# Fitting a Nanobody to a Tetratricopeptide Repeat Protein

A phenylalanine on one helix of our target offers its flat, hydrophobic ring to an approaching binder. The target is a tetratricopeptide repeat protein from Aeromonas caviae, and the binder is a 122-residue nanobody. Every structure and binding outcome here is computed, and none is measured.

Target sequence: MAKAVTWYLKVAEQGGAEMKKMMLPPLLAVLLVSVFFPEPAKAEVTFGDAMQAEQGDAQAQFKLGLMHYNGEGWPQDFKQAFAWFRKAAEQGHATAQHNLGVFYAKGQGVPQDYQQAYALFSVAAANGYADAVTNRDILATRLTPAQLVEAQALATQYFERSWPK

Starting binder: QVQLVESGGGVVQAGGSLRLSCAASGSTSNILFYAWYRQAPGNVRRLVAAISSRSDSTNYEDSVRGRFTISRDNAENTVSLQMNSLKPEDTAIYYCNVLFIGTADNPGSQSWGQGTQVTVSS

Backbone model:
């Protein structure tokens, strides 16, 4: 899905600004819902992970987030997944930051918020989750110039670890 | 809110075997791990073995690996510890434990049984 959207954007860019105006809105609206996915990974939580998450270990907290997200053998709970991903993301965990961005982009477990999603994809990319750049750029097409300035300021706050309560 | 009842402790000669059992009752749906701990005289309580409530993932203290086997029965909410090749240093009070899944804002909690004595004579 991310590769298909990247290819679509490249084709639109090759056609110039007028082609972007024609191609992007209708196909982008269809693709937005289908291309935002949390990073898939094994979610097996060990006893050590459970204890380390309580002690603040970011990777262990991320694994607890995945456990709640996947719902395999344990009840799925998007609110708990979001809360655990947030704990890891506040510590600079790039994949957790990306997954929070997906939650905001889809309104999954939290109200939909494209400015938050843009900011979280931006900081995830800066912290090493490069695929978040594509998601960030998609969201930029859905923001007014004023909203984009606000989202960029929020991304700076996240990058500096000044996370809103 | 969970009650844990251990059984199977006792006195055994070195090289012998015992099987401990623990029945969990009450609000068991949020149990993340079952565990056995032990406390030798004058020492702190230490983890012996743990098993995931959802998978076959296990963890063992190094001194018991290969001799002890933890298992669970989710239908009966029980956890067992098969203890083989027992040594005098395995003498301790053994405690059943459950680790409940926490939330990001409220760390997971534990519940403990009353303990069962295991004594290994030389």
């Amino acid at each position: 899905m991310a590769k298909a959207v990247t290819w679509y954007l490249k084709v639109a860019e090759q056609g110039g600004a007028e082609m972007k105006k024609m191609m992007l809105p209708p196909l982008l609206a269809v693709l937005l819902v289908s291309v935002f996915f949390p990073e898939p990974a094994k979610a097996e939580v060990t006893f050590g992970d459970a204890m380390q998450a309580e002690q603040g270990d970011a990777q262990a907290q991320f694994k607890l987030g995945l456990m709640h997200y996947n719902g395999e053998g344990w009840p799925q709970d998007f609110k708990q997944a979001f809360a655990w991903f947030r704990k890891a993301a506040e510590q600079g965990h790039a994949t957790a930051q990306h997954n929070l961005g997906v939650f905001y982009a889809k309104g999954q477990g939290v109200p939909q918020d494209y400015q938050q999603a843009y900011a979280l994809f931006s900081v995830a990319a800066a912290n090493g989750y490069a695929d978040a750049v594509t998601n960030r750029d998609i969201l930029a097409t859905r923001l007014t110039p004023a909203q984009l300035v606000e989202a960029q300021a929020l991304a700076t706050q996240y990058f500096e670890r000044s996370w809103p309560k | 809110q969970v009650q844990l009842v251990e059984s199977g402790g006792g006195v055994v000669q070195a090289g012998g075997s015992l099987r401990l059992s623990c029945a969990a009752s009450g609000s068991t749906s949020n149990i993340l791990f079952y565990a056995w701990y032990r406390q030798a005289p004058g020492n702190v309580r230490r983890l012996v073995a743990a098993i995931s409530s959802r998978s076959d993932s296990t963890n063992y203290e190094d001194s018991v690996r290969g001799r002890f086997t933890i298992s669970r029965d989710n239908a009966e909410n029980t956890v067992s510890l098969q203890m083989n090749s027992l040594k005098p240093e395995d003498t301790a009070i053994y405690y059943c434990n459950v680790l409940f899944i926490g939330t990001a804002d409220n760390p997971g909690s534990q519940s403990w049984g009353q303990g069962t004595q295991v004594t290994v004579s030389s």

That ring is target Phe47, surrounded in the starting model by binder Phe33, Leu47, Ala50 and Leu99. Target Trp74 meets binder Leu32, Arg54 and Ile101, one from each binding loop: CDR1, CDR2 and CDR3. Each step makes one or more swaps in the parent sequence, meaning the best design so far.

## 1. p.Ile101Tyr

Problem: After p.Ile101Tyr, is this a worse binder than the parent sequence?

Solution: Yes, it is predicted to bind worse. Binder Ile101 nestles against target Met67, His68 and Trp74, whereas the tyrosine meets target Gln152 in a different binding pose. The larger ring probably does not fit the original patch. We keep isoleucine.

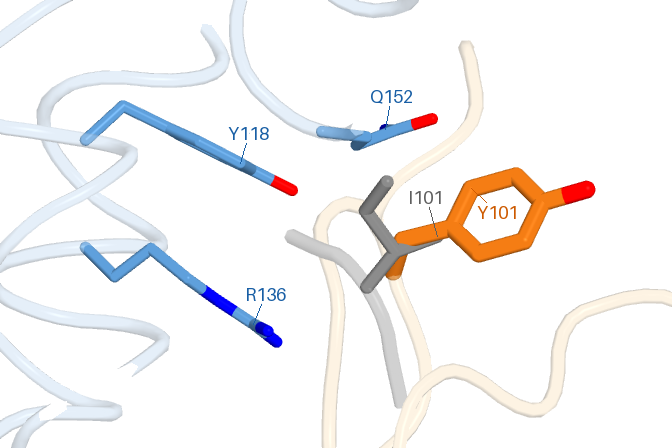
The p.Ile101Tyr swap, old binder laid onto the new pose, with the old side chain gray, the new orange, and target Tyr118, Arg136 and Gln152 blue. Only one of the repeated predictions is pictured each time, with dashes for its possible hydrogen bonds; some don't hold up in repeat predictions, and the text doesn't count them.

## 2. p.Phe33Leu

Problem: Does p.Phe33Leu give tighter or looser binding?

Solution: Far looser, by prediction. In CDR1, binder Phe33 rests against target Thr46, Phe47 and Ala50; with leucine, the nanobody cannot be placed reliably. Leucine is hydrophobic too, so the ring's size and flatness may be what matters. Phenylalanine stays.

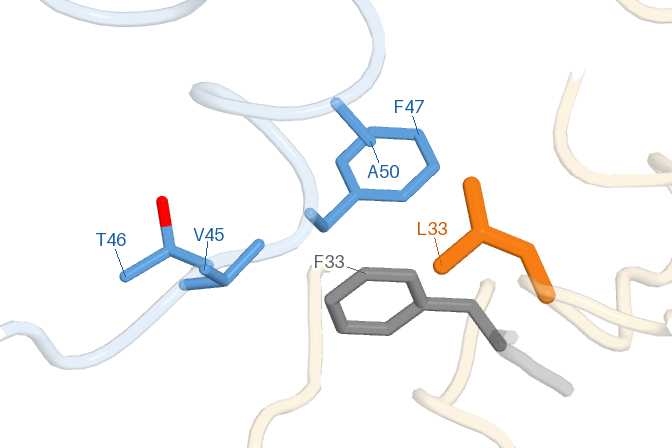
The p.Phe33Leu swap beside target Val45, Thr46, Phe47 and Ala50.

## 3. p.Gln110Arg

Problem: Is p.Gln110Arg something we would regret ordering?

Solution: No, it improves predicted binding. In CDR3, binder Gln110 has no consistent partner, but the long, positive arginine forms a salt bridge with target Glu54, the likely source of the gain. Binder Gly108 gives up its backbone hydrogen bond to that glutamate, while binder Ala104 gains one to target Gln80. This becomes the parent sequence.

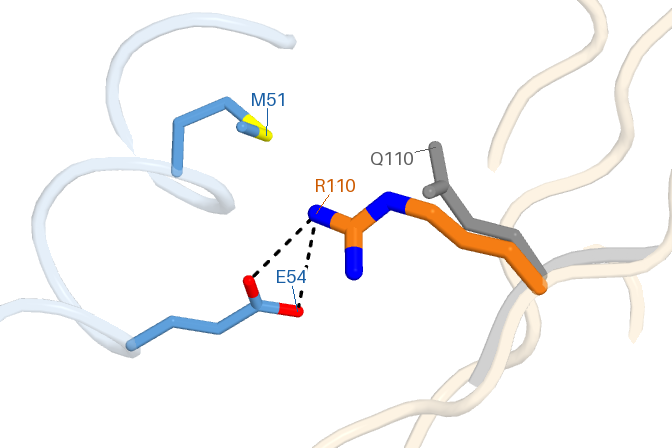
The p.Gln110Arg swap beside target Met51 and Glu54.

## 4. p.Leu99Phe

Problem: How would you characterise the effect of p.Leu99Phe?

Solution: Very unfavorable: modelled binding suffers. Binder Leu99, in CDR3, only grazes target Phe47, Ala50 and Glu54. Phenylalanine presses against target Ala50, Met51 and Glu54, but binder Ala104 loses its hydrogen bond to target Gln80. In this parent, the added bulk may displace the loop, and we drop the swap.

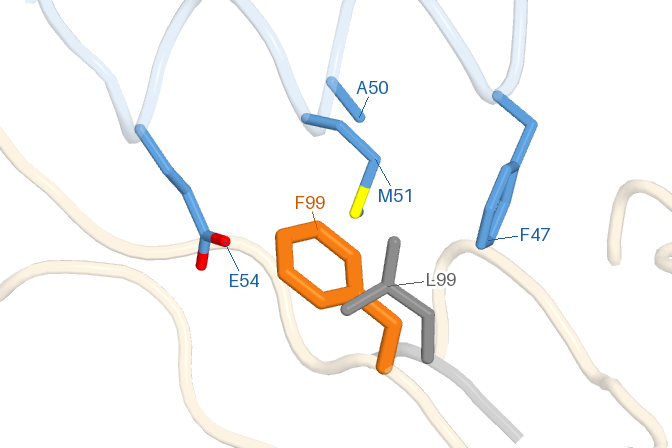
The p.Leu99Phe swap beside target Phe47, Ala50, Met51 and Glu54.

## 5. p.Asn30Thr + p.Ile31Lys + p.Asp105Ala

Problem: Is p.Asn30Thr + p.Ile31Lys + p.Asp105Ala deleterious to binding?

Solution: Yes, severely so in the prediction. Binder Asn30 and Ile31 brush target Trp74, and binder Asp105 brushes target Lys87; the variant finds no dependable pose. Such light contacts do not explain the loss, and no single swap can be blamed. We discard all three.

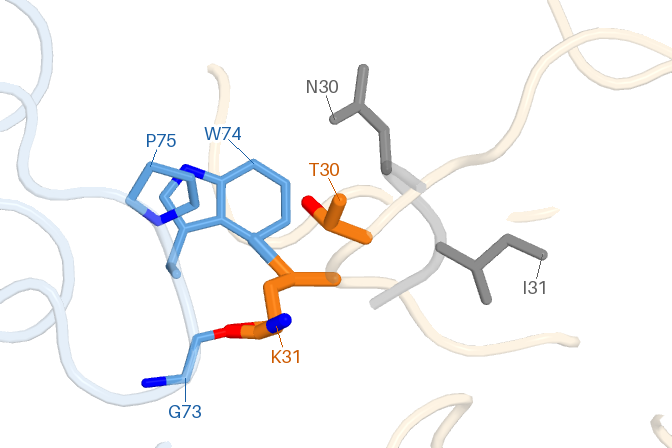
The swaps p.Asn30Thr + p.Ile31Lys near target Gly73, Trp74 and Pro75.

## 6. p.Leu99Phe + p.Ile101Val + p.Ser109Gly

Problem: With p.Leu99Phe + p.Ile101Val + p.Ser109Gly, does the nanobody bind worse than the parent sequence?

Solution: Yes, far worse, as computed. Binder Phe99 again meets target Ala50, Met51 and Glu54. The shorter Val101 keeps target His68 but trades Met67 and Trp74 for Trp84, and binder position 109 now skims target Glu54. Binder Ala104 loses its bond to target Gln80 and its contact with Trp84 and Lys87, suggesting a shifted CDR3. The parent sequence stands.

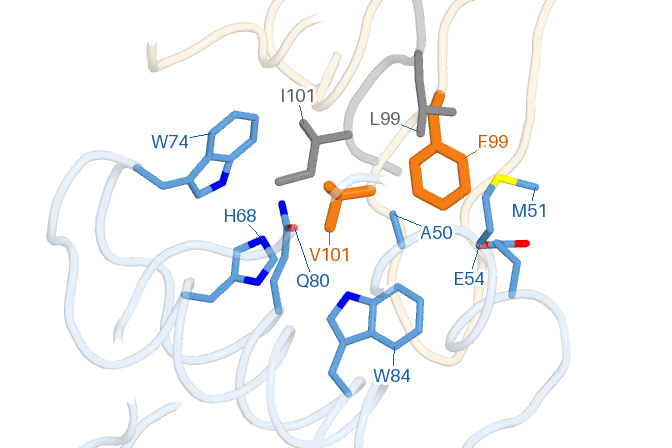
The swaps p.Leu99Phe + p.Ile101Val among target Ala50, Met51, Glu54, His68, Trp74 and Trp84.

## 7. p.Ala104Tyr

Problem: After p.Ala104Tyr, is binding tighter or looser?

Solution: Much looser, the model predicts. Binder Ala104 tucks against target Ala83, Trp84 and Lys87 while its backbone bonds to Gln80. Tyrosine leaves no trustworthy pose, perhaps because the loop, as it sits here, has no room for a ring. We keep the parent sequence.

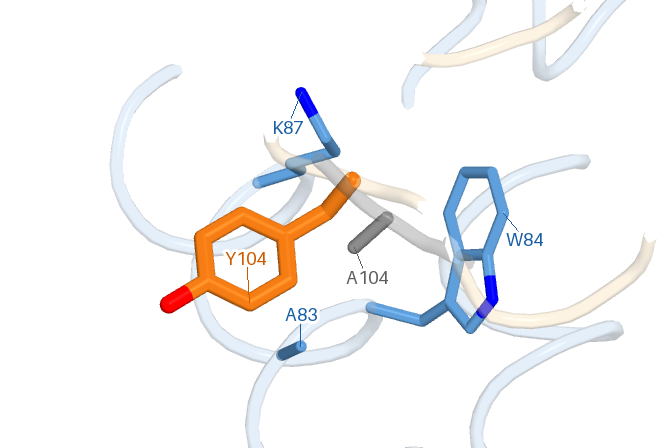
The p.Ala104Tyr swap beside target Ala83, Trp84 and Lys87.

## 8. p.Thr28Ile + p.Ser29Gly + p.Gly108Thr

Problem: Is p.Thr28Ile + p.Ser29Gly + p.Gly108Thr an order we would regret?

Solution: Probably; predicted binding gets worse. Binder position 28 still lacks a stable contact, and position 29 still grazes target Trp74. Binder Thr108 leans on target Glu54 and Trp84, where glycine hardly reaches the glutamate, but binder Ala104 loses its bond to target Gln80. That trade may be costly, though the swaps are not separated. None is kept.

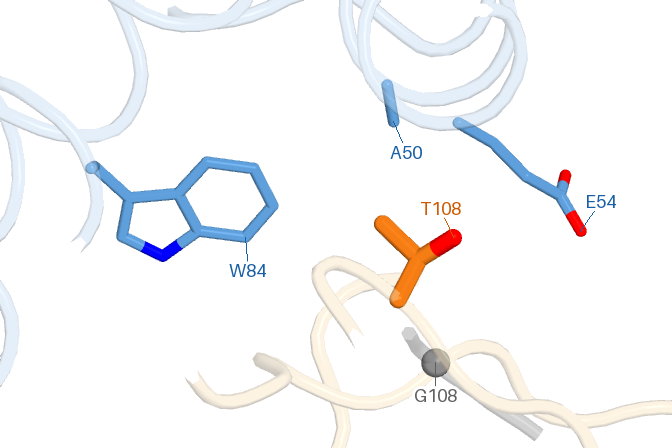
The p.Gly108Thr swap beside target Ala50, Glu54 and Trp84.

## 9. p.Thr103Ala

Problem: What effect does p.Thr103Ala have on binding?

Solution: A strongly unfavorable one, by prediction. Binder Thr103 lies against target Gln80. Alanine bonds to that residue through its backbone and meets target Ala83, Trp84 and Lys87, the parent's partners for binder Ala104. Binder Ile101 also loses target Met67, so the loop seems to slip along the surface. Threonine stays.

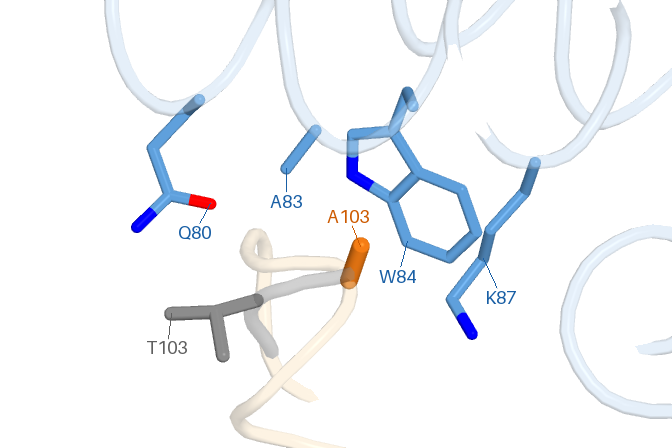
The p.Thr103Ala swap beside target Gln80, Ala83, Trp84 and Lys87.

## 10. p.Phe33Asp + p.Ser57Thr + p.Ile101Pro

Problem: Does p.Phe33Asp + p.Ser57Thr + p.Ile101Pro harm binding?

Solution: Yes, the predicted harm is large, and no convincing pose emerges. Aspartate puts charge where binder Phe33 meets target Phe47, and proline constrains the backbone where binder Ile101 meets target Met67, His68 and Trp74. Either could be responsible, and we cannot clear the swap at binder Ser57, which skims target Glu44 and Thr46. We reject the set.

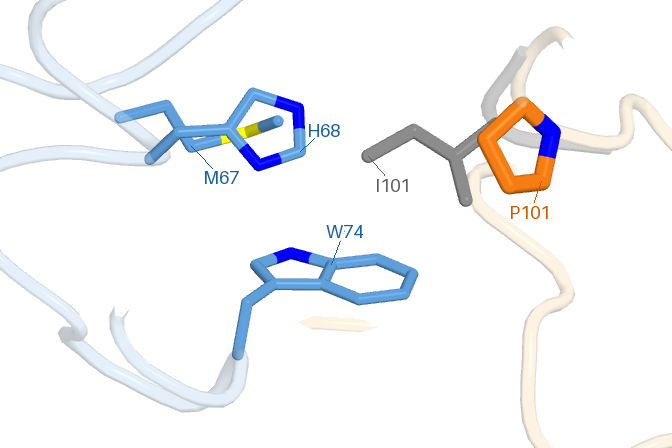
The p.Ile101Pro swap, variant laid onto the earlier pose, with target Met67, His68 and Trp74.

## 11. p.Ile101Ser

Problem: Does p.Ile101Ser make a worse binder than the parent sequence?

Solution: Yes, far worse in the model. Small, polar serine keeps target Trp74 but loses Met67 and His68, probably leaving this patch underfilled. Binder Pro107 picks up target Trp84, while binder Ala104 loses its bond to target Gln80. Isoleucine remains.

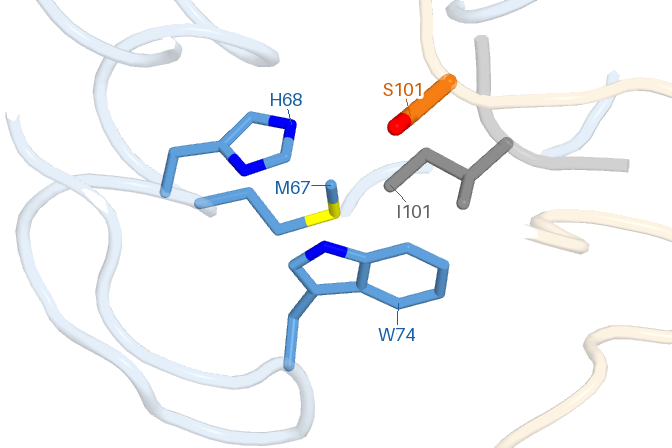
The p.Ile101Ser swap beside target Met67, His68 and Trp74.

## 12. p.Phe33Val

Problem: With p.Phe33Val, tighter or looser?

Solution: Far looser, as predicted. The binder ring's contacts with target Thr46, Phe47 and Ala50 give way to an uncertain placement of the whole nanobody. Valine is smaller than leucine and presumably cannot cover that surface either. We drop it.

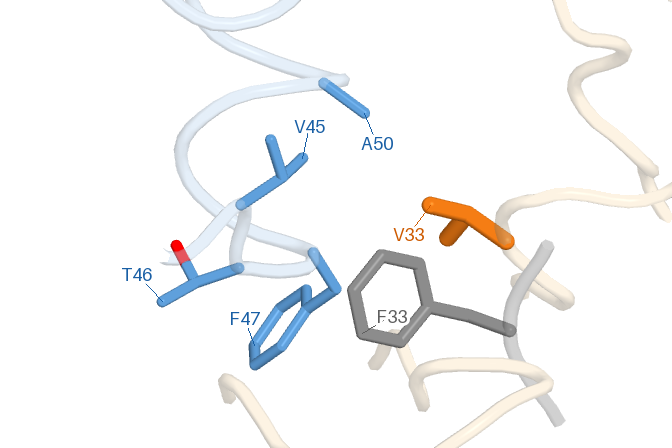
The p.Phe33Val swap beside target Val45, Thr46, Phe47 and Ala50.

## 13. p.Phe33Ile

Problem: If we order p.Phe33Ile, will we regret it?

Solution: Probably; computed binding gets much worse. Again no reliable pose replaces the contacts with target Thr46, Phe47 and Ala50. Three aliphatic side chains now fail at binder position 33, suggesting a need for the aromatic ring, which we keep.

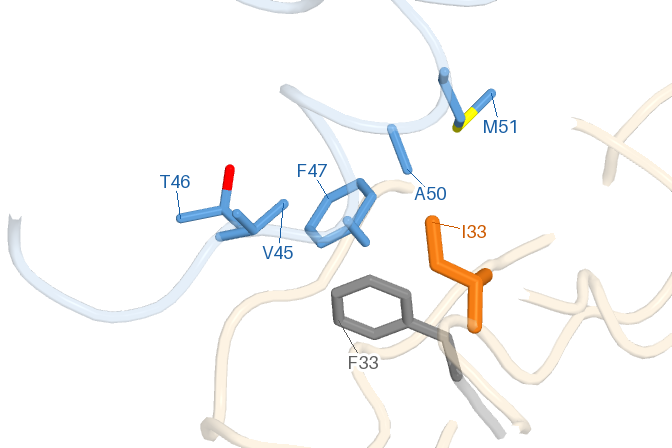
The p.Phe33Ile swap beside target Val45, Thr46, Phe47, Ala50 and Met51.

## 14. p.Asn30Arg

Problem: How would you describe the effect of p.Asn30Arg?

Solution: Unfavorable: predicted binding suffers. At this CDR1 position, both asparagine and arginine make only glancing contact with target Trp74, so the contacts do not explain the decline. Asparagine stays.

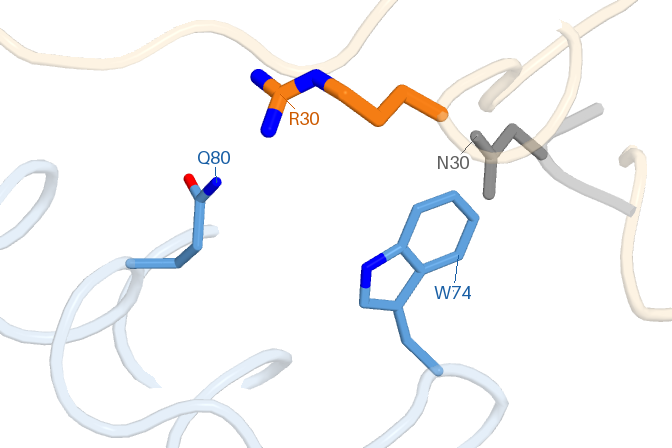
The p.Asn30Arg swap near target Trp74 and Gln80.

## 15. p.Ser57Glu

Problem: Is p.Ser57Glu deleterious to binding?

Solution: Yes, highly deleterious in the model. Binder Ser57, in CDR2, lightly touches target Glu44 and Thr46. Glutamate brings a second negative charge close to target Glu44, making repulsion a likely cause. Binder Ser55 loses its hydrogen bond to that residue and binder Ile101 loses target His68, although binder Ala35 and Leu99 settle against target Phe47. We keep serine.

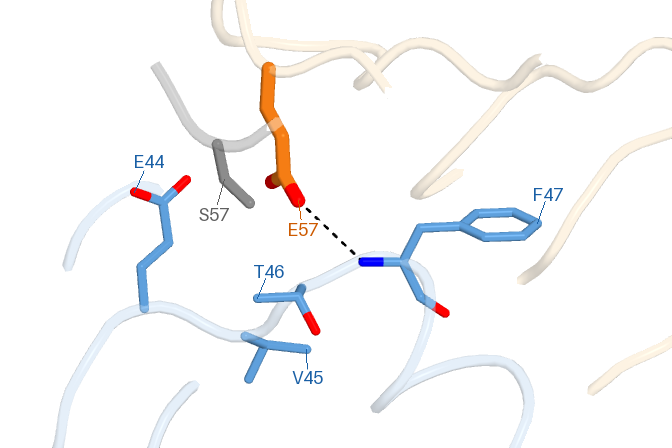
The p.Ser57Glu swap beside target Glu44, Val45, Thr46 and Phe47.

## 16. p.Leu99Phe + p.Ala104Tyr + p.Gly108Leu

Problem: After p.Leu99Phe + p.Ala104Tyr + p.Gly108Leu, is this a worse binder than the parent sequence?

Solution: No, it is predicted to bind better, and it becomes the parent sequence. Binder Phe99 turns glancing contact into close packing with target Phe47, Ala50, Met51 and Glu54. Binder Tyr104 leaves alanine's site at target Ala83, Trp84 and Lys87 for Lys79 and Gln80. Binder Leu108 reaches target Ala50 and Trp84, where glycine only skims Glu54.

Elsewhere, binder Ala35 gains target Phe47, and binder Ile101 exchanges target Met67 for Gln80. That glutamine loses binder Thr103 but gains a backbone hydrogen bond from binder Gly102.

Recall that Phe99 and Tyr104 each fare badly alone. Together with Leu108, they may let CDR3 adopt a new arrangement. Leucine is never tried alone, so the credit belongs to the combination.

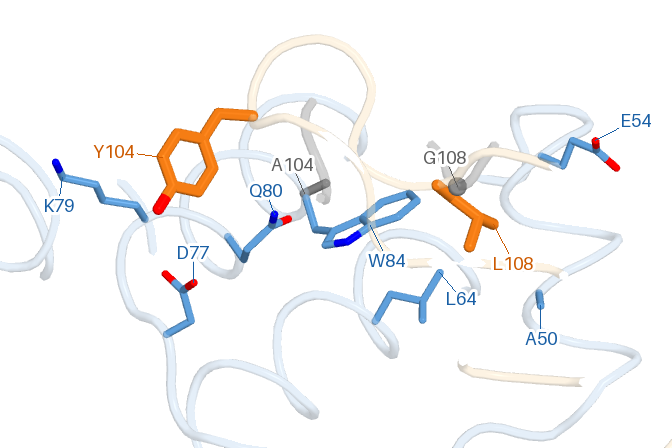
The swaps p.Ala104Tyr + p.Gly108Leu, old binder laid onto the new pose, with target Ala50, Glu54, Lys79, Gln80 and Trp84.

## 17. p.Ile101Val + p.Leu108Gly + p.Arg110Gly

Problem: Does p.Ile101Val + p.Leu108Gly + p.Arg110Gly tighten or loosen binding?

Solution: It greatly loosens predicted binding, leaving no credible pose. The swaps shorten binder Ile101 against target His68, Trp74 and Gln80, remove the leucine against target Ala50 and Trp84, and eliminate the salt bridge to target Glu54. Any of these losses could contribute, and we keep the parent sequence.

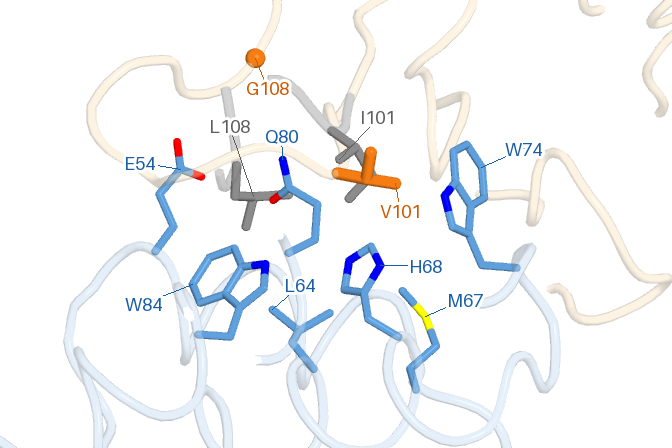
The swaps p.Ile101Val + p.Leu108Gly among target Glu54, His68, Trp74, Gln80 and Trp84.

## What does this target want?

The best design carries p.Leu99Phe + p.Ala104Tyr + p.Gly108Leu + p.Gln110Arg. It is predicted to bind far better than the start, with moderate confidence in the modelled interface.

Final binder: QVQLVESGGGVVQAGGSLRLSCAASGSTSNILFYAWYRQAPGNVRRLVAAISSRSDSTNYEDSVRGRFTISRDNAENTVSLQMNSLKPEDTAIYYCNVFFIGTYDNPLSRSWGQGTQVTVSS

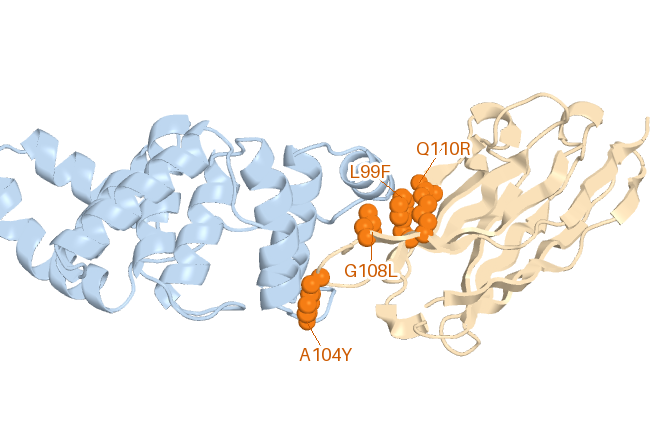
The final complex, target pale blue and binder pale orange, with side chains that differ from the start as orange spheres.

The predictions favor a hydrophobic cradle for target Phe47, built from an aromatic binder Phe33 with Ala35, Leu47, Ala50 and Phe99. At target His68 and Trp74, they favor a medium-sized, nonpolar binder Ile101, with binder Leu32 and Arg54 also covering the tryptophan.

They also favor a positive binder Arg110 opposite target Glu54, and neutral serines at binder positions 55 and 57 near target Glu44. Both improvements feature a CDR3 backbone hydrogen bond to target Gln80. Binder Phe99, Tyr104 and Leu108 are favored as a set, reaching from target Phe47 to Lys79 and Trp84.

On the binder, the predictions argue against aliphatic replacements for Phe33, tyrosine or serine at 101, negative charge at 57, and adding either Phe99 or Tyr104 on its own.